Student: Which surface does this nanobody cover on its target, a hemerythrin domain-containing protein from Sporosarcina?

The target sequence is MKSTYDDELPAIDVLKNEHNFLSKLMGSWHTAVLGFRSNRYSPAEGREVWQSLRRQIMEFIGPFRNHTEKEEEFLYPLLVKNAETERDLFAIKKVKEEHARILAGIEFLLQYSYEDINNMTLVELKAIAKDAGKLFDLMTAHFNKEETLLFPKVLNTLRSPEQQQLFNDVYTSII

The starting binder is QVQLQESGGGLVQPGGSLRLSCAASGTGAKLNFMGWYRQAPGKERELVASISHLDVLNYAESVEGRFTISRDNVKNTLYLQMNSLKPEDTAMYYCRDLLTRSWGQGTQVTVSS

Folding the sequences together gives this model.
């Protein structure tokens, strides 16, 4: 359990807690993806596991979208306004692009219906599971990048009224 | 409506190489999630290689290390580089859009001494 004792701003505590929640939602889908990688399943078992994975991805996409919308509407514009270097602007641009890339990847996976999955071979199920595994890796790296490169900039570059406004915005826009 | 046309098949000796192409056309043609399938006589079609919009590659075990899937989004063309070909690779090869589930017409690959 990560302590909130780290003296970070309340706004950052909200966003980090959302990262932790989203990471927990991904935990069981990661286990399923590893199962496909190790060739553990018969075709019938693979379809059942994928149907469970599909439901978990459906539970994830809404909270993820809401989280990224708060960052794009409230956090990133303040970071851009107060950016000190071109490197800072580039980092903000890259993480915003990652939101779109990850969301598009999730949406592509969800285009496969319940019936589509039931008609897939094991090789096909493994192919889309590898794609889900890539999304897991991108998400994990994305959260780490925000927490190490962007969130510290809130304390270091935003004025106190901006920090307070950010907290009010991310707190009152809770899912 | 996406239309897919394969080319590049032919007769080749064991150990040889071929490169298959799949040209995509039509309204909204994108190579977002694409696969190569093959069908040998008396067998069902099987996925041999796929590439996702995230550039995640997947290969059937029987072709891994010998086949390479790639795409050119400027030319809207999917490729399958087939090296170290074996008689068991003899099949009709099809490209497929895995999201729209559209099929190409197929191109024959025959590996024979």
């Amino acid at each position: 359990m990560k302590s909130t004792y780290d003296d970070e701003l309340p706004a950052i505590d909200v966003l980090k807690n959302e990262h932790n929640f989203l990471s927990k939602l991904m935990g069981s889908w990661h286990t399923a993806v590893l199962g496909f990688r190790s060739n553990r399943y018969s075709p019938a078992e693979g379809r059942e596991v994928w149907q469970s994975l599909r439901r978990q991805i459906m539970e994830f996409i809404g909270p993820f979208r809401n989280h990224t919308e708060k960052e794009e509407e409230f956090l990133y514009p303040l970071l851009v306004k107060n950016a000190e270097t071109e490197r800072d602007l580039f980092a903000i641009k890259k993480v915003k692009e990652e939101h779109a890339r990850i969301l598009a990847g999730i949406e592509f996976l969800l285009q496969y219906s319940y019936e589509d999955i039931n008609n897939m071979t094991l090789v096909e199920l493994k192919a889309i599971a590898k794609d889900a595994g890539k999304l897991f890796d991108l998400m994990t790296a994305h959260f780490n990048k925000e927490e190490t490169l962007l969130f510290p900039k809130v304390l270091n570059t935003l004025r106190s009224p901006e920090q307070q406004q950010l907290f009010n915005d991310v707190y009152t826009s809770i899912i | 409506q996406v239309q897919l046309q394969e080319s590049g098949g032919g007769l080749v000796q064991p150990g040889g190489s071929l490169r298959l192409s799949c040209a995509a056309s039509g309204t909204g043609a994108k190579l977002n999630f694409m696969g190569w399938y093959r069908q040998a006589p008396g067998k069902e079609r099987e996925l041999v290689a796929s590439i996702s919009h995230l550039d995640v590659l997947n290969y059937a075990e029987s072709v891994e290390g010998r086949f390479t899937i790639s795409r050119d989004n400027v030319k809207n063309t999917l490729y399958l580089q087939m090296n170290s070909l074996k008689p068991e690779d003899t099949a009709m090869y099809y490209c497929r859009d895995l999201l729209t589930r559209s099929w190409g017409q197929g191109t024959q690959v025959t590996v024979s001494s």

Tutor: A mostly helical face, mixing hydrophobic side chains such as Phe108 and Leu135 with charged ones such as Glu124 and Asp131. Numbering is sequential along each chain, with no antibody scheme. All structures and outcomes here are computed, not measured.

Student: Our reference is the best design so far. True or false: mutating binder Ser52 to Phe weakens predicted binding.

Tutor: True, drastically. This CDR2 serine hydrogen-bonds to target Asp131, and the variant has no reliable pose. The ring lacks a hydroxyl and probably crowds the site.

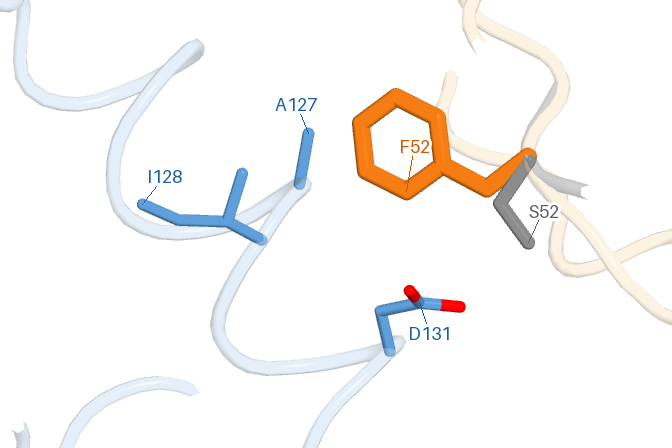
Ser52 to Phe, overlaid on the earlier pose near target Ala127, Ile128 and Asp131, with the old side chain gray, the new orange and target residues blue. Each close-up shows one of several predicted models, with close polar atoms joined by dashes; a bond that most other predictions lack is treated as absent in the text.

Student: Would skipping Leu98 to Ala in CDR3 mean missing a better binder?

Tutor: No, predicted binding declines. Leucine's backbone hydrogen-bonds to target Tyr112, which alanine only grazes. The larger side chain may help position the loop.

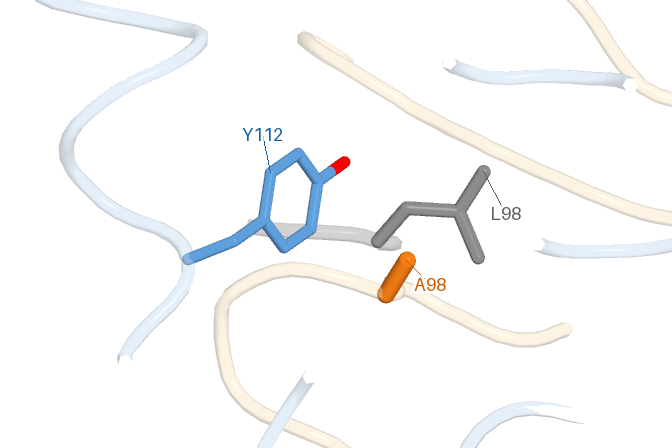
Leu98 to Ala beside target Tyr112.

Student: Suppose we mutate its neighbor Leu99 to Asn. Is the binder poorer?

Tutor: Yes, far poorer in the prediction. Leucine rests against target Phe108 and Tyr112, while the asparagine design finds no convincing placement. A polar amide presumably suits those rings badly.

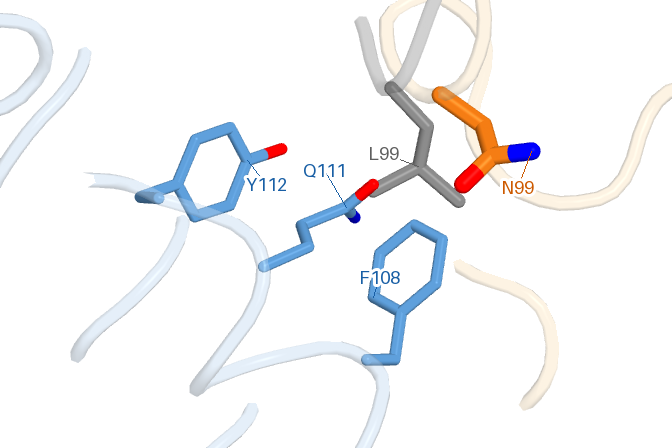
Leu99 to Asn with target Phe108, Gln111 and Tyr112.

Student: True or false: binder Arg101 to Lys, in CDR3, costs affinity.

Tutor: False, predicted binding improves, making this the reference. Both positive side chains form a salt bridge with target Asp116, so the contacts don't explain the gain.

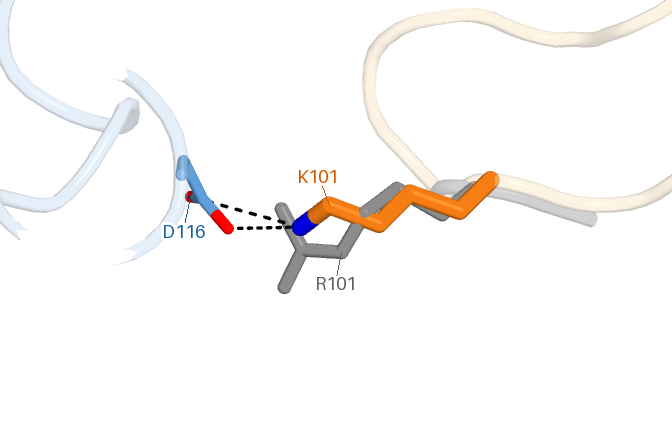
Binder Arg101 to Lys beside target Asp116.

Student: I'm tempted to drop Ser50 to Asp in CDR2. Would I miss an improvement?

Tutor: No, predicted binding falls sharply. Serine just brushes target Ala127, and with aspartate the pose is uncertain. Burying a charge beside that nonpolar residue may be costly.

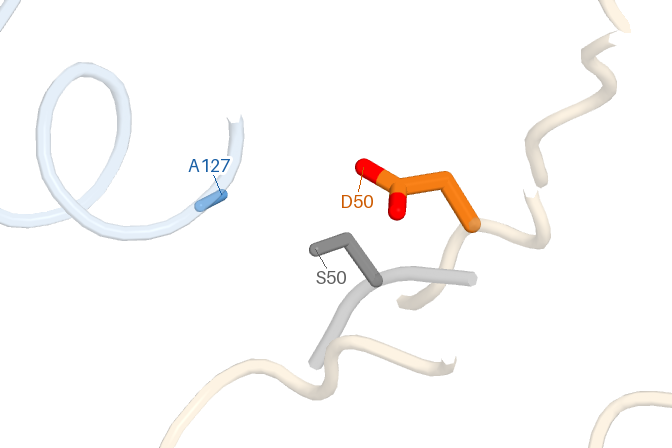
Ser50 to Asp near target Ala127.

Student: Suppose we change Asn58 to Phe, also in CDR2. Does binding suffer?

Tutor: No, it is predicted to improve, and this becomes the reference. Asparagine hydrogen-bonds to target Lys130 and the Val123 backbone. The ring gives up those bonds but lies across Val123, Lys126, Ala127 and Lys130, probably benefiting from the lysines' hydrocarbon stems. Binder Leu57 also gains a backbone hydrogen bond to Lys130.

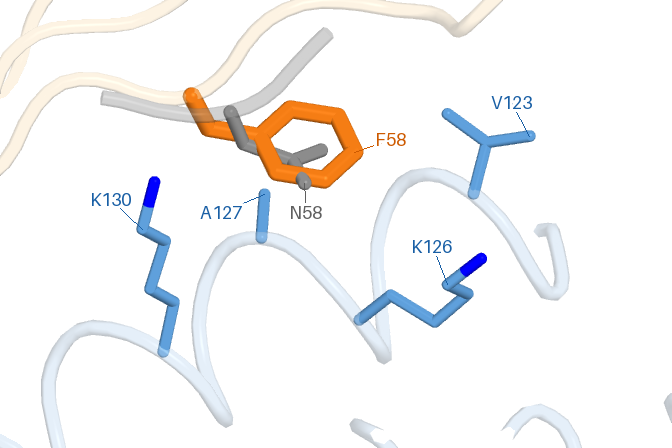
Asn58 to Phe with target Val123, Lys126, Ala127 and Lys130.

Student: True or false: Phe33 to Leu in CDR1, with Leu57 to Phe in CDR2, weakens binding.

Tutor: True, according to the prediction. Position 33 trades contact with target Ile128 for Phe108, while 57 keeps its backbone bond. Binder Leu98 loses its bond to target Tyr112. Neither mutation can be blamed individually.

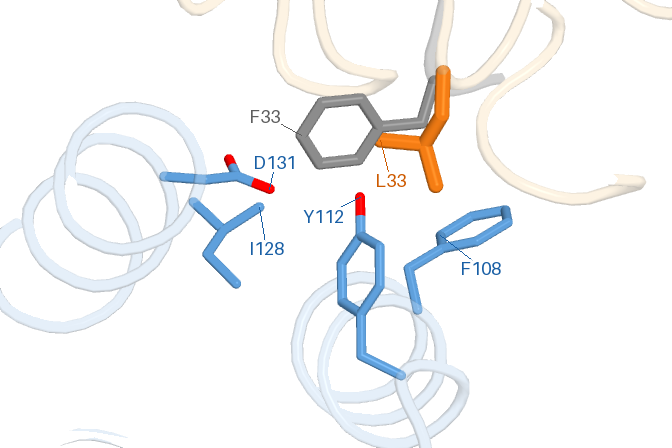
Phe33 to Leu with target Phe108, Tyr112, Ile128 and Asp131.

Student: Would leaving out Gly28 to Thr in CDR1 forfeit a better binder?

Tutor: No, predicted binding is about the same, so the reference stands. Neither residue makes lasting contact with the target, which may explain the tolerance.

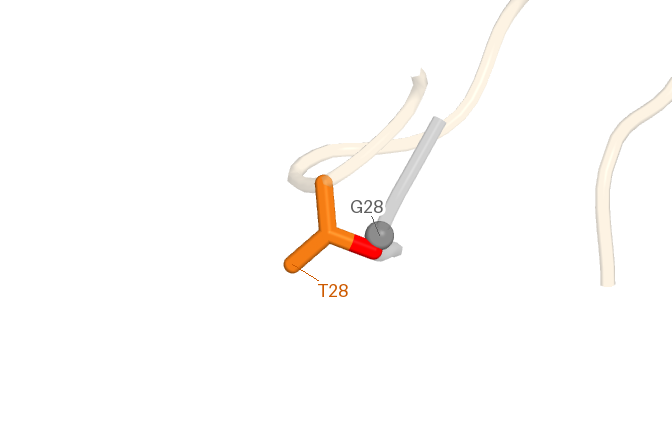
Gly28 to Thr, with no target residue close enough to draw.

Student: Suppose we mutate Thr100 to Ser in CDR3. Is the binder poorer?

Tutor: No, it is predicted to be about as good, and the reference stays. The mutation removes just a methyl group, and neither residue steadily engages the target.

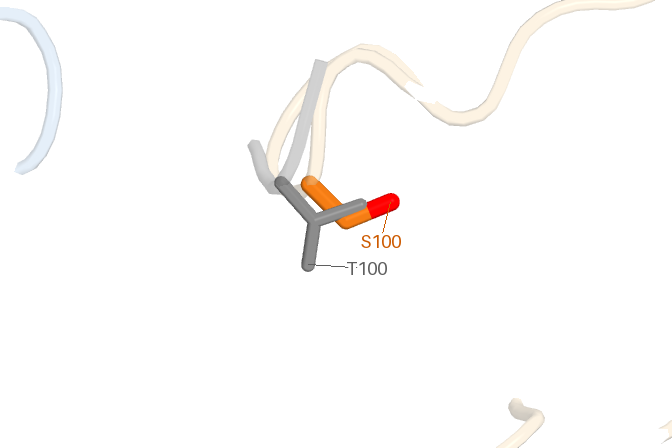
Thr100 to Ser, with no target residue near enough to show.

Student: True or false: Leu54 to Tyr in CDR2, with Leu98 to Phe in CDR3, lowers affinity.

Tutor: True, greatly in the prediction. Leu54 nestles among target Arg101, Lys134, Leu135 and Leu138. Tyrosine keeps much of that packing and adds hydrogen bonds to the target backbone at Arg101 and Gly105. Phe98 loses the Tyr112 bond, only skimming that residue and Phe108. Either ring might be too bulky.

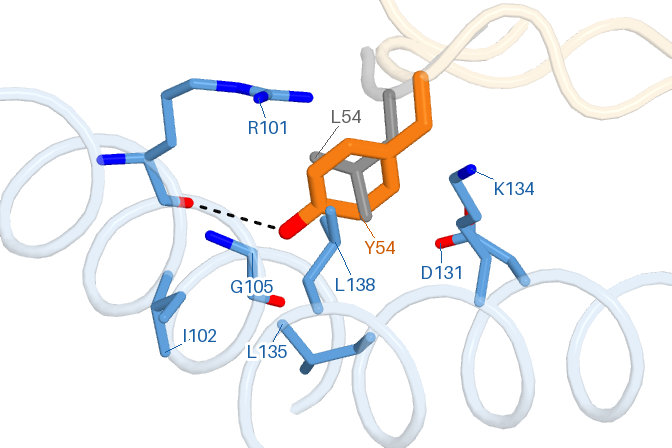
Leu54 to Tyr among target Arg101, Ile102, Gly105, Asp131, Lys134, Leu135 and Leu138.

Student: If I pass over Leu54 to Ser, do I miss a better binder?

Tutor: No, predicted binding drops steeply. Serine loses leucine's packing and scarcely reaches target Asp131. It seems too small and polar to cover the patch around Leu135 and Leu138.

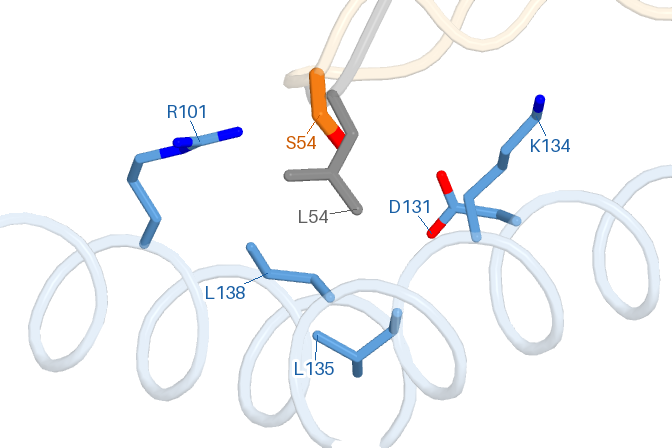
Leu54 to Ser with target Arg101, Asp131, Lys134, Leu135 and Leu138.

Student: Suppose we combine Asn32 to His in CDR1 with Leu54 to Asn. Is that poorer?

Tutor: Yes, predicted binding is much weaker. His32 only grazes target Phe108, where asparagine packed, and Asn54 keeps just a faint contact with target Arg101. The serine result makes lost hydrophobic packing at 54 a plausible cause, though both mutations may contribute.

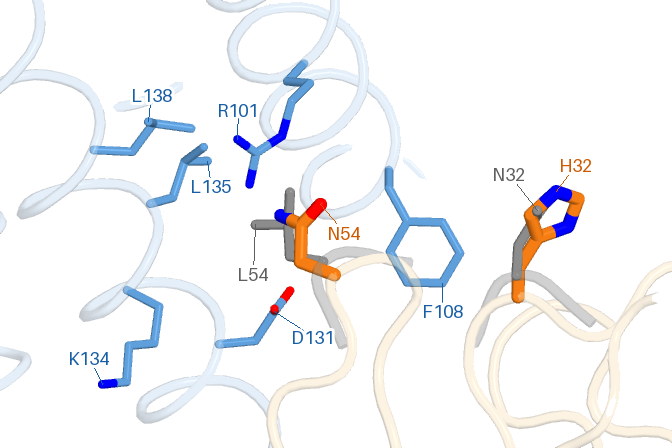
Leu54 to Asn and Asn32 to His with target Arg101, Phe108, Asp131, Lys134, Leu135 and Leu138.

Student: True or false: Gly28 to Thr with Phe33 to Asn weakens binding.

Tutor: False, predicted binding improves, and both enter the reference. Thr28 stays clear of the target and changed little alone, pointing to Asn33. That residue exchanges packing on target Ile128 for light touches on Phe108, Tyr112 and Asp131, while binder Leu98 loses its Tyr112 bond. These contacts don't account for the gain, but that bond appears dispensable.

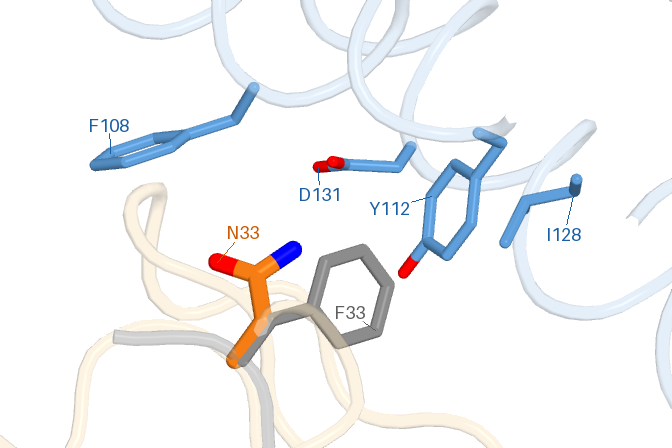
Phe33 to Asn with target Phe108, Tyr112, Ile128 and Asp131.

Student: I'm tempted to drop His53 to Tyr in CDR2, paired with Thr100 to Ser. Would I miss an improvement?

Tutor: Yes, predicted binding strengthens, giving a new reference. Histidine leans on target Phe108, whereas tyrosine also covers target Arg101, Ala104 and Gly105, where the small residues plausibly leave room for its ring. Ser100 makes no lasting contact and was neutral earlier, so tyrosine likely supplies the gain.

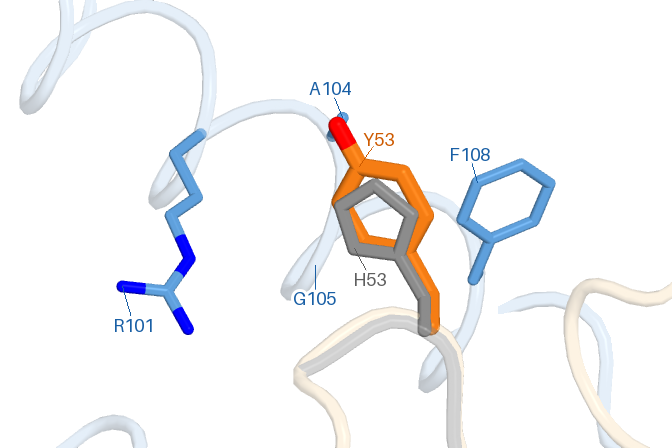
His53 to Tyr with target Arg101, Ala104, Gly105 and Phe108.

Student: Suppose we mutate Asn32 to Tyr in CDR1. Is the binder poorer?

Tutor: No, predicted binding is about equal, so the reference keeps asparagine. Both residues sit against target Phe108. Binder Asn33 gains a hydrogen bond to target Tyr112, without apparent benefit.

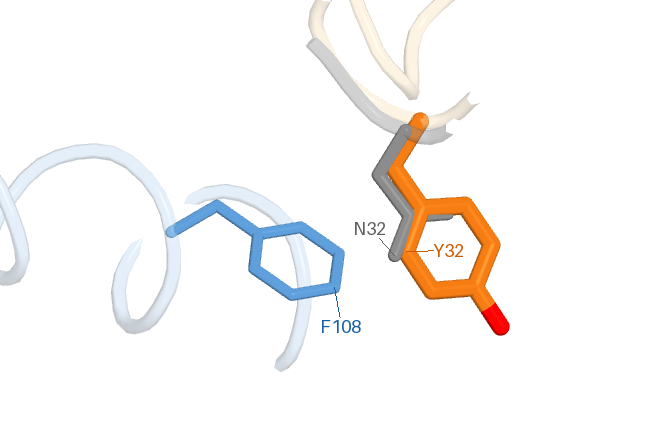
Asn32 to Tyr beside target Phe108.

Student: Which design is best overall?

Tutor: The one carrying Thr28, Asn33, Tyr53, Phe58, Ser100 and Lys101. It is predicted to bind far better than the start, with a confidently modelled interface.

Its sequence is QVQLQESGGGLVQPGGSLRLSCAASGTTAKLNNMGWYRQAPGKERELVASISYLDVLFYAESVEGRFTISRDNVKNTLYLQMNSLKPEDTAMYYCRDLLSKSWGQGTQVTVSS

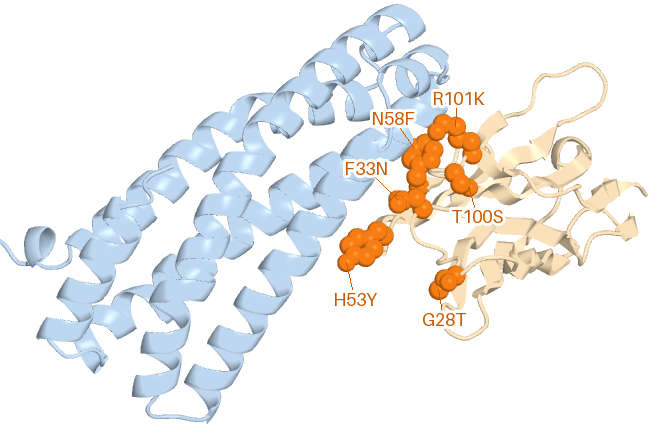
The final complex, with the target pale blue, the binder pale orange and side chains differing from the start as orange spheres.

Student: So what does this target want from a binder?

Tutor: The predictions favor hydrophobic and aromatic packing across its face: binder Leu54 against target Leu135 and Leu138, Leu99 against Phe108 and Tyr112, Tyr53 over Ala104 and Gly105, and Phe58 along the stretch from Val123 to Lys130. They also favor leucine over alanine at binder position 98, and asparagine over phenylalanine at 33.

Polar contacts complete the modelled interface: the small Ser52 bonds to target Asp131, and Lys101 pairs with target Asp116. Binder Tyr37 and Arg96 engage target Glu124, though neither is varied here. Binder positions 28 and 100 tolerate modest changes, and 32 accepts tyrosine. The predictions argue against a bulky ring at 52, a negative charge at 50, and small polar replacements for the leucines at 54 and 99.